Interviewer: The target is a DUF3244 domain-containing protein from Bacteroidales, possibly just one domain of it. Its binding site lies mostly on beta strands, where oily side chains sit next to acidic ones. How does a nanobody cover the former without stranding the latter away from water? Here are the starting sequences, each numbered sequentially rather than by an antibody scheme.

Target: MMCFQIYAESKPSSNKNEGQQQLIRIFTSNSNRPRCPGRHLTCMYAGDHVTIDLPESISFAEIDIKDNETSVVTGVITYSDPTMYFESLSGSYDIFVITHSLDGTEQQYTATLNF

Nanobody: QVQLVESGGGSVQAGGSLRLSCAASGNTSGVIRMGWFRQAPGKEREGVAALVVSIGITYYADSVKGRFTVSLDNAKNTVYLQMNSLKPEDTALYYCAARRFTRDSGQLNPENYQYWGQGTQVTVSA

Here is the predicted structure of the unmutated complex.
């Protein structure tokens, strides 16, 4: 059983996506055990956007979407404006997210997205 | 590539004001943060002010808080540094810098910025 059952509908994976919005579980790869110590973030995405379900404690988040090691999209979102739009993507990309809490704490997250 | 060109430097007496400008060109779409740094003769380059481009959150060195204001004109791709109540210790070569996404922390750490202008001199006489 996964120790991170946070969202009722989303499974940890699955979604190959041509212009469709999908719900993806985001894990932090930078800290200790991805398990339950860190908060989970959900990334919903389609070919031209990502939306991250940020908690109210987050002031802003930086987003980097990479094709291999090359950034193809970067931007910033906030709790009240949590969607980043871009020119349509297709294929597999890695997303990196850094959240900046109101108290100054930074947290990093990563996942693979299939657009 | 991002190109940065500073302007607005000059000489002023203590208590005076100057406004620096930094025009950005090239591929700026991935730039997350822009900032101002300065280097006095014989000293290391230090961070002065920075902003998160799309949302306007700002950071300042303690030595300039309340006196300097960083701002962005997105339509002109230009970052400004309004410097008020200038002191002789503000004398330095001022650089504009820009950074893309990086996982290293440090809002005013020059090592985290990838693109730099040539600098503009600010001289504050007693």
């Amino acid at each position: 059983m996964m120790c991170f059952q946070i969202y009722a509908e989303s499974k940890p994976s699955s979604n190959k996506n041509e212009g469709q919005q999908q719900l993806i579980r985001i894990f932090t790869s930078n800290s200790n055990r991805p398990r339950c110590p860190g908060r989970h973030l959900t990334c919903m995405y389609a070919g031209d956007h990502v939306t991250i379900d940020l908690p109210e404690s987050i002031s802003f988040a930086e987003i980097d979407i990479k094709d291999n090691e090359t950034s193809v999209v970067t931007g910033v979102i906030t709790y009240s404006d949590p969607t980043m739009y871009f020119e349509s993507l297709s294929g597999s990309y890695d997303i990196f997210v850094i959240t900046h809490s109101l108290d100054g704490t930074e947290q990093q997250y990563t996942a693979t997205l299939n657009f | 590539q991002v190109q940065l060109v500073e302007s607005g430097g000059g000489s002023v007496q203590a208590g005076g004001s100057l406004r620096l400008s930094c025009a950005a060109s090239g591929n700026t779409s991935g730039v997350i943060r822009m900032g101002w740094f300065r280097q006095a003769p014989g000293k290391e380059r230090e961070g002065v002010a920075a902003l998160v481009v799309s949302i306007g959150i700002t950071y300042y060195a303690d030595s300039v808080k309340g006196r300097f204001t960083v701002s962005l004109d997105n339509a002109k791709n230009t970052v400004y540094l309004q410097m008020n109540s200038l002191k002789p210790e503000d004398t330095a070569l001022y650089y504009c810098a820009a950074r893309r996404f990086t996982r290293d922390s440090g809002q005013l750490n020059p090592e985290n910025y990838q693109y730099w202008g040539q600098g503009t001199q600010v001289t504050v006489s007693a």

Designer: That is the chemical problem. Every structure and binding effect here is a model's prediction, with no laboratory measurement behind it. Each mutant is compared with the baseline, the best design up to that point.

Interviewer: What do Y59L and R99F do to the starting nanobody?

Designer: The binder's Tyr59, in CDR2, grazes the target's Phe60, and its Arg99, in CDR3, grazes the target's Glu62. The calculation disfavors this mutant. It has no reliable docked position, and such faint original contacts do not explain why.

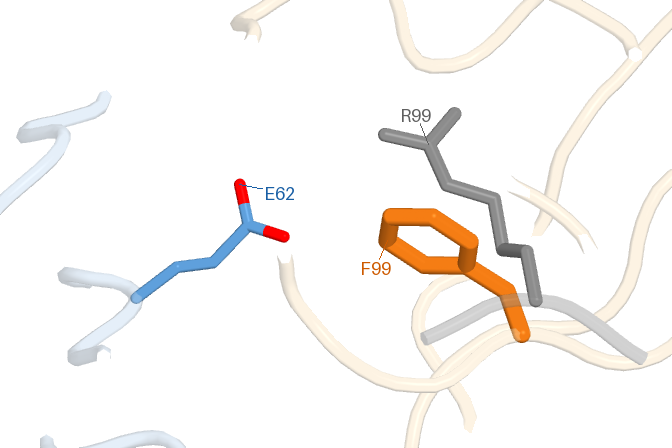
R99F near the target's Glu62, with the old side chain gray, the new one orange and the target blue. These views use one predicted model apiece and draw its polar contacts as dashes; the text follows the consensus of the predictions, so the two can differ.

Interviewer: What about F101Y, R103S and S105V, in CDR3?

Designer: Phe101 lies against the target's Glu62, Ile63, Asp64, Phe96 and Ile98. Arg103 rests on the target's Phe96, Ile98 and Gln108, hydrogen-bonding to the last through its backbone, with the like-charged Lys66 nearby. Ser105 brushes the target's Glu106. This is a poorer predicted binder, with uncertain placement. A hydroxyl on the ring or a shortened side chain at 103 could upset the packing.

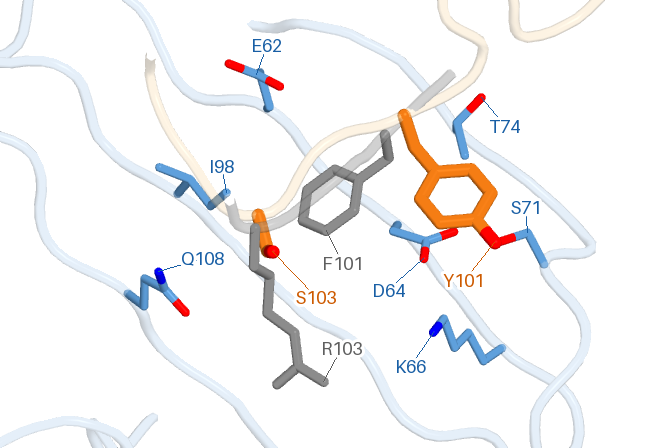
F101Y and R103S overlaid on the baseline pose, with target residues including Glu62, Asp64, Ile98 and Gln108.

Interviewer: And G30K, S105T and Y113W?

Designer: Gly30, in CDR1, makes a backbone hydrogen bond to the target's Thr74. Ser105 has its light touch on Glu106, and Tyr113, in CDR3, has no persistent contact. The combination is predicted to be highly advantageous and becomes the baseline. Lys30 lies along the target's Ser71, Val72 and Thr74, while Thr105 skims Glu106 and Gln108, and Trp113 stays uninvolved. Lysine's long chain plausibly covers surface that glycine cannot, though its contribution is not isolated.

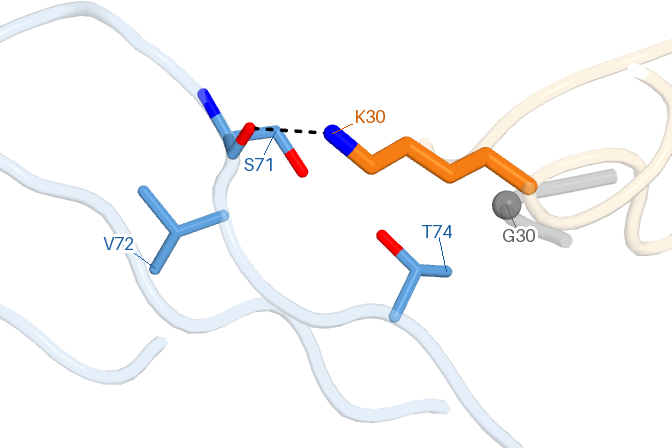
G30K with the target's Ser71, Val72 and Thr74.

Interviewer: How do S54I and F101S fare?

Designer: Ser54, in CDR2, just reaches the target's Val76, while Phe101 sits on the patch around Phe96 and Ile98. The pair is strongly disfavored by the calculation, and no dependable pose emerges. Serine probably leaves bare the surface that the ring covers.

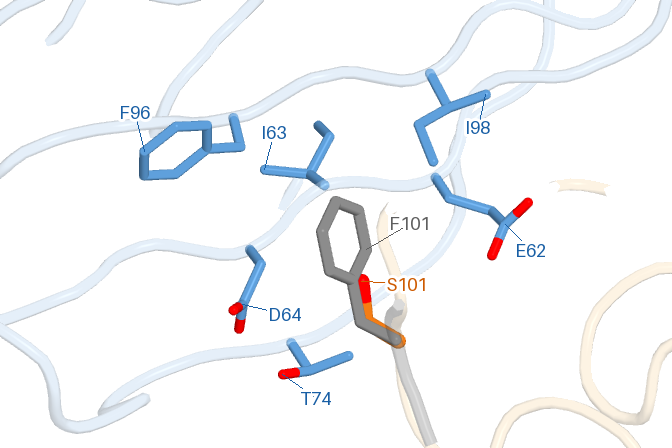
F101S overlaid on the baseline pose, with target residues including Glu62, Asp64, Phe96 and Ile98.

Interviewer: Suppose the substitutions are F101L and R103Y?

Designer: Phe101 occupies that same patch, and Arg103 now leans on the target's Phe96 and hydrogen-bonds to Gln108. The result is a much poorer predicted binder that the model cannot place with confidence. If position 101 is responsible, being hydrophobic is not enough, and the flat ring may matter.

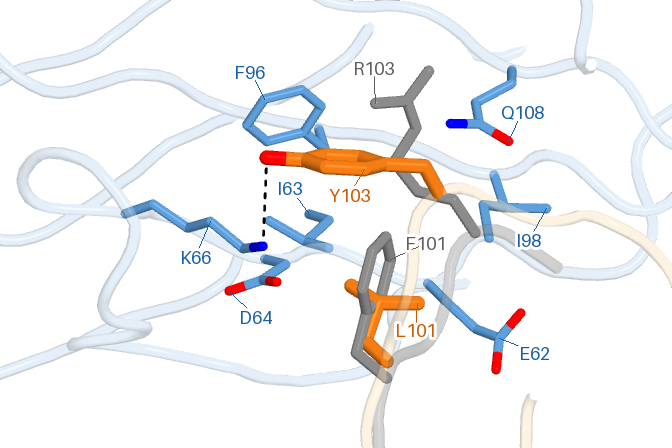
F101L and R103Y with target residues including Asp64, Phe96, Ile98 and Gln108.

Interviewer: What happens with R33F and D104A?

Designer: Arg33, in CDR1, forms a salt bridge with the target's Glu62, and Asp104, in CDR3, has no lasting partner. The calculation favors this mutant, so both substitutions are carried forward. Phe33 packs against the target's Phe60 and Glu62. Ala104 makes no stable contact, but the binder's Gln107 now rests on the target's His100 and hydrogen-bonds to it. Aromatic packing may be worth more than an exposed salt bridge, and removing an acid near the target's Glu106 could also help.

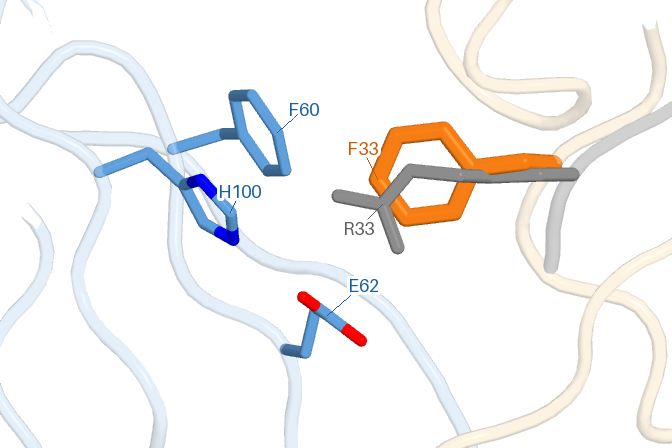
R33F with the target's Phe60, Glu62 and His100.

Interviewer: Take R103P with Q107R, both in CDR3.

Designer: Arg103 lies on the target's Phe96 and keeps its backbone bond to Gln108. Gln107 hydrogen-bonds to the target's His100 and Glu106, and packs against the histidine. This is a better predicted binder and takes over as the baseline. Pro103 only skims Ile98 and Gln108. Arg107 keeps the His100 interactions, lies against Gly104 and Glu106, bonds to Gly104's backbone, and holds Glu106 through a backbone hydrogen bond and a salt bridge. Its reach and charge seem well matched to this spot, while proline may stiffen the loop.

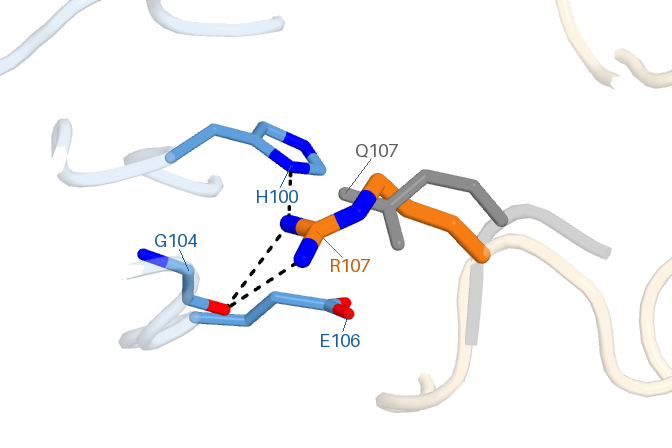
Q107R with the target's His100, Gly104 and Glu106.

Interviewer: How about I32Y, F101R and G106H?

Designer: Ile32, in CDR1, sits against the target's Glu62 and Thr74, Phe101 covers its usual patch, and Gly106, in CDR3, makes a backbone hydrogen bond to the target's Glu106. These substitutions are predicted to be severely damaging, and the docking becomes unreliable. Crowding, or a charge on hydrophobic surface, could be responsible.

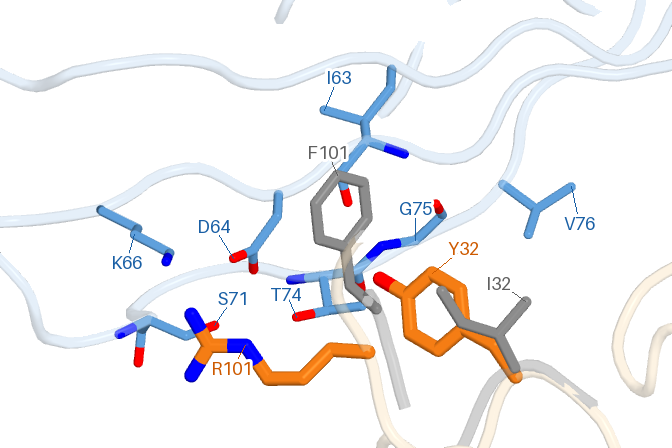
F101R and I32Y overlaid on the baseline pose, with target residues including Asp64, Thr74 and Val76.

Interviewer: And A104D, G106D and P110Y, in CDR3?

Designer: Ala104 grazes the target's Ile98, Glu106 and Gln108, Gly106 has its backbone bond, and Pro110 has no regular contact. The calculation heavily disfavors this mutant. Asp104 and Tyr110 find no steady partner, Asp106 loses the bond to Glu106, and Arg107 stops packing against the target's Gly104. The added acids probably repel Glu106, and the loop may need glycine's flexibility.

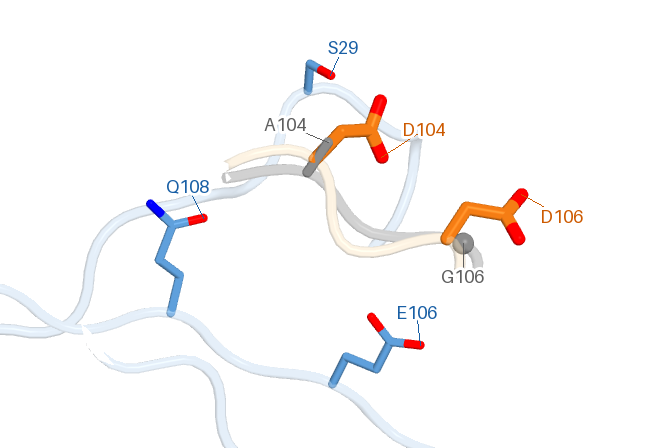
A104D and G106D with the target's Ser29, Glu106 and Gln108.

Interviewer: What of I55V and Y59F, in CDR2?

Designer: Ile55 contacts the target's Phe60, Val76 and Thr78, and Tyr59 now packs against Phe60. The pair is predicted to be tolerated, with essentially no change, so the baseline stays. Val55 keeps Val76 and Thr78 but loses Phe60, which Phe59 only brushes. Lys30 also loses its packing on Thr74, and Arg107 its contacts with Gly104. Those details appear to be dispensable here.

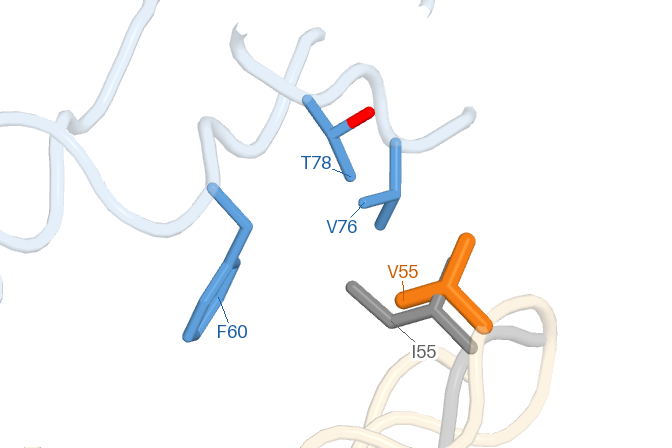
I55V with the target's Phe60, Val76 and Thr78.

Interviewer: Where do T102N and R107Q lead?

Designer: Thr102, in CDR3, lightly touches the target's Ile98, and Arg107 engages His100, Gly104 and Glu106. The mutant is a poorer predicted binder. Asn102 grazes Glu62 and Ile98. Gln107 still hydrogen-bonds to His100 and Glu106, but the salt bridge and Gly104 contacts disappear, which suggests that a neutral side chain only partly replaces arginine.

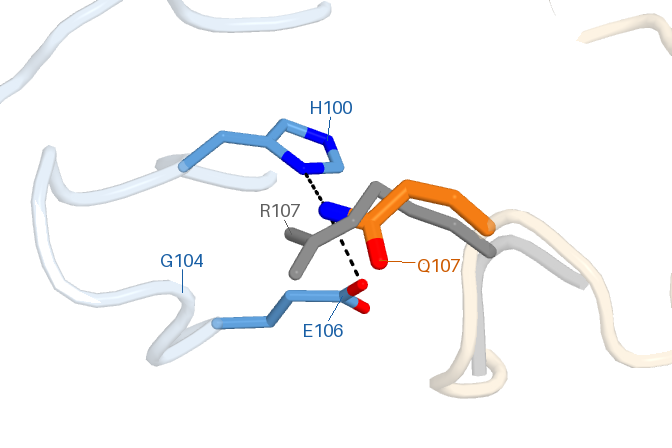
R107Q with the target's His100, Gly104 and Glu106.

Interviewer: And Y59F together with R107Y?

Designer: Tyr59 rests on the target's Phe60, and Arg107 has the network just described. This pairing is predicted to be very damaging. Phe59 keeps its packing and Thr105 gains contact with the target's Phe27 and Ser29, but Tyr107 retains only packing on His100. Since Y59F is tolerated alongside I55V, losing arginine is the likelier cause.

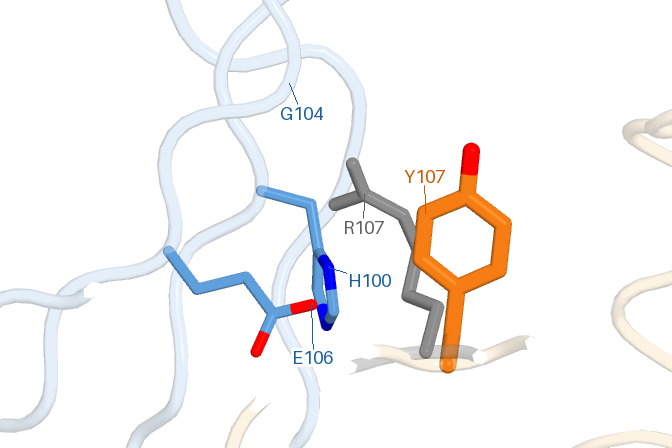
R107Y with the target's His100, Gly104 and Glu106.

Interviewer: What follows from I32V, S54E and F101W?

Designer: Ile32 contacts the target's Glu62 and Thr74, Ser54 skims Val76, and Phe101 spans the patch from Glu62 to Ile98. The mutant is sharply disfavored by the calculation and has no trustworthy pose. Tryptophan may be too large, though the smaller valine or the added acid could also contribute.

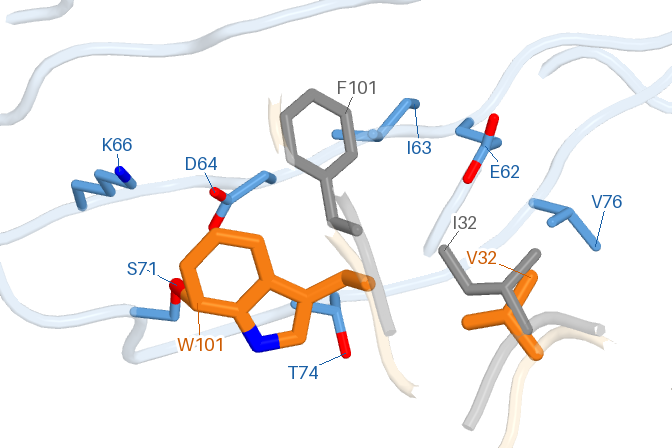
F101W and I32V with target residues including Glu62, Asp64, Thr74 and Val76.

Interviewer: How does P103T combine with R107Y?

Designer: Pro103 brushes the target's Ile98 and Gln108, while Arg107 bridges to Glu106 and bonds to His100 and Gly104. Together they give a far poorer predicted binder. Thr103 makes a backbone hydrogen bond to Gln108, and the binder's Arg99 gains a salt bridge with Glu62, but Tyr107 keeps only a backbone bond to Glu106. The gains apparently cannot make up for what is lost.

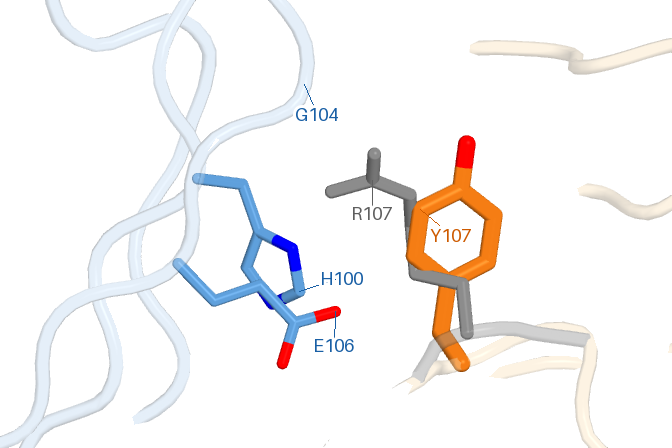
R107Y beside the target's His100, Gly104 and Glu106.

Interviewer: What about T102P and P103K?

Designer: Both original residues graze the target's Ile98, and Pro103 also reaches Gln108. The calculation strongly disfavors the change. Pro102 packs against Ile98 and Arg99 pairs with Glu62, but Lys103 has no steady contact. Lys30 and Ile32 come off the target's Thr74, and the binder's Val52 comes off Val76. Moving the proline may reshape CDR3 and tilt the other loops away.

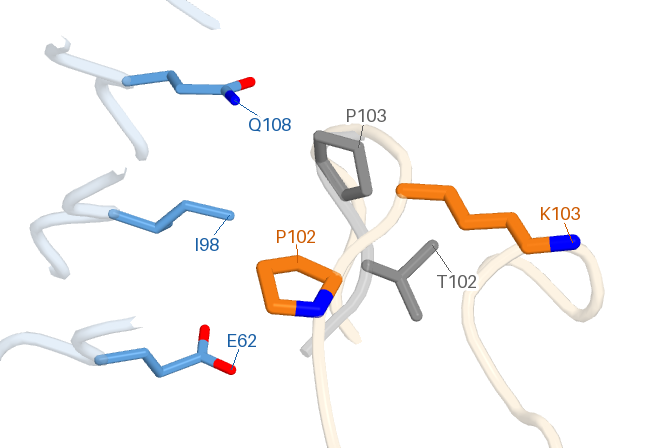
T102P and P103K with the target's Glu62, Ile98 and Gln108.

Interviewer: And F33D with R107T?

Designer: Phe33 lies on the target's Phe60 and Glu62, and Arg107 holds the His100 to Glu106 region. The predicted damage is large, and the model settles on no convincing pose. Aspartate would put a negative charge beside Glu62, while threonine lacks arginine's length and charge.

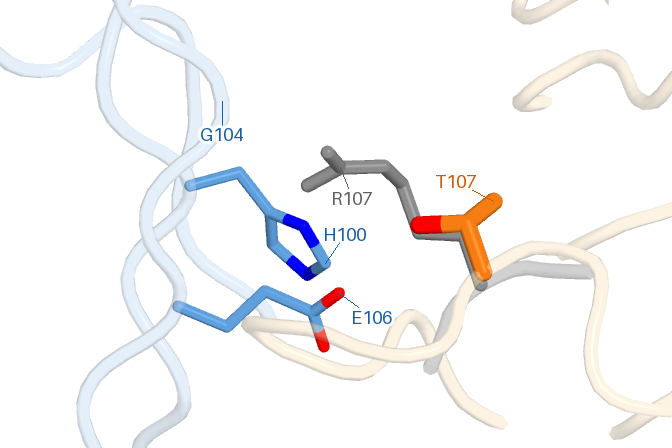
R107T overlaid on the baseline pose, with the target's His100, Gly104 and Glu106.

Interviewer: What do I32Y and T105N do?

Designer: Ile32 rests against the target's Glu62 and Thr74, and Thr105 now packs against Thr28 and Glu106. This mutant is a much poorer predicted binder, with no secure placement. Tyrosine may be too bulky, or asparagine may pack less well than threonine.

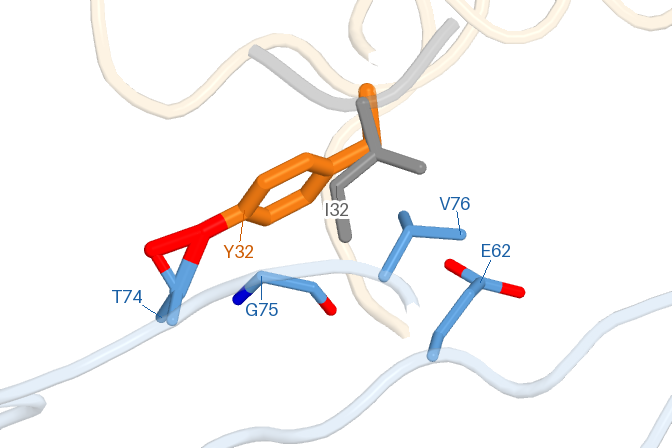
I32Y with the target's Glu62, Thr74, Gly75 and Val76.

Interviewer: Which design is best overall?

Designer: The one carrying G30K, R33F, R103P, D104A, S105T, Q107R and Y113W. It is a far better predicted binder than the start, with a confidently modelled interface in which Lys30 hydrogen-bonds to the target's Ser71.

Final nanobody: QVQLVESGGGSVQAGGSLRLSCAASGNTSKVIFMGWFRQAPGKEREGVAALVVSIGITYYADSVKGRFTVSLDNAKNTVYLQMNSLKPEDTALYYCAARRFTPATGRLNPENWQYWGQGTQVTVSA

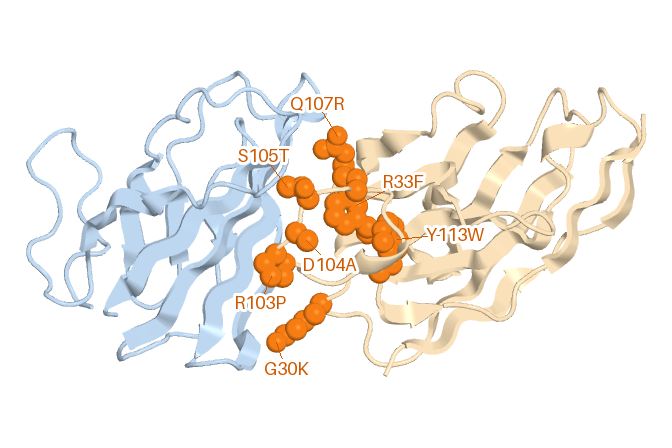
The whole final complex, with the target pale blue, the binder pale orange and side chains that differ from the start as orange spheres.

Interviewer: So what does this target want from a binder?

Designer: The predictions favor hydrophobic cover for its strands. The binder's Phe33, Val52, Ile55, Ile57 and Tyr59 gather around the target's Phe60, with some latitude at 55 and 59. Ile32 fits against Glu62 and Thr74, and Phe101 against the Phe96 and Ile98 patch. Every mutant altering either is disfavored, although each carries other substitutions too.

Around that core, the predictions favor a long lysine at 30 reaching the target's Ser71, and an arginine at 107 engaging its His100 and Glu106, with Pro103, Ala104, Thr105 and Gly106 in the loop between 101 and 107. They argue against acids facing Glu62 or Glu106, neutral replacements for Arg107, and shifting the proline to 102.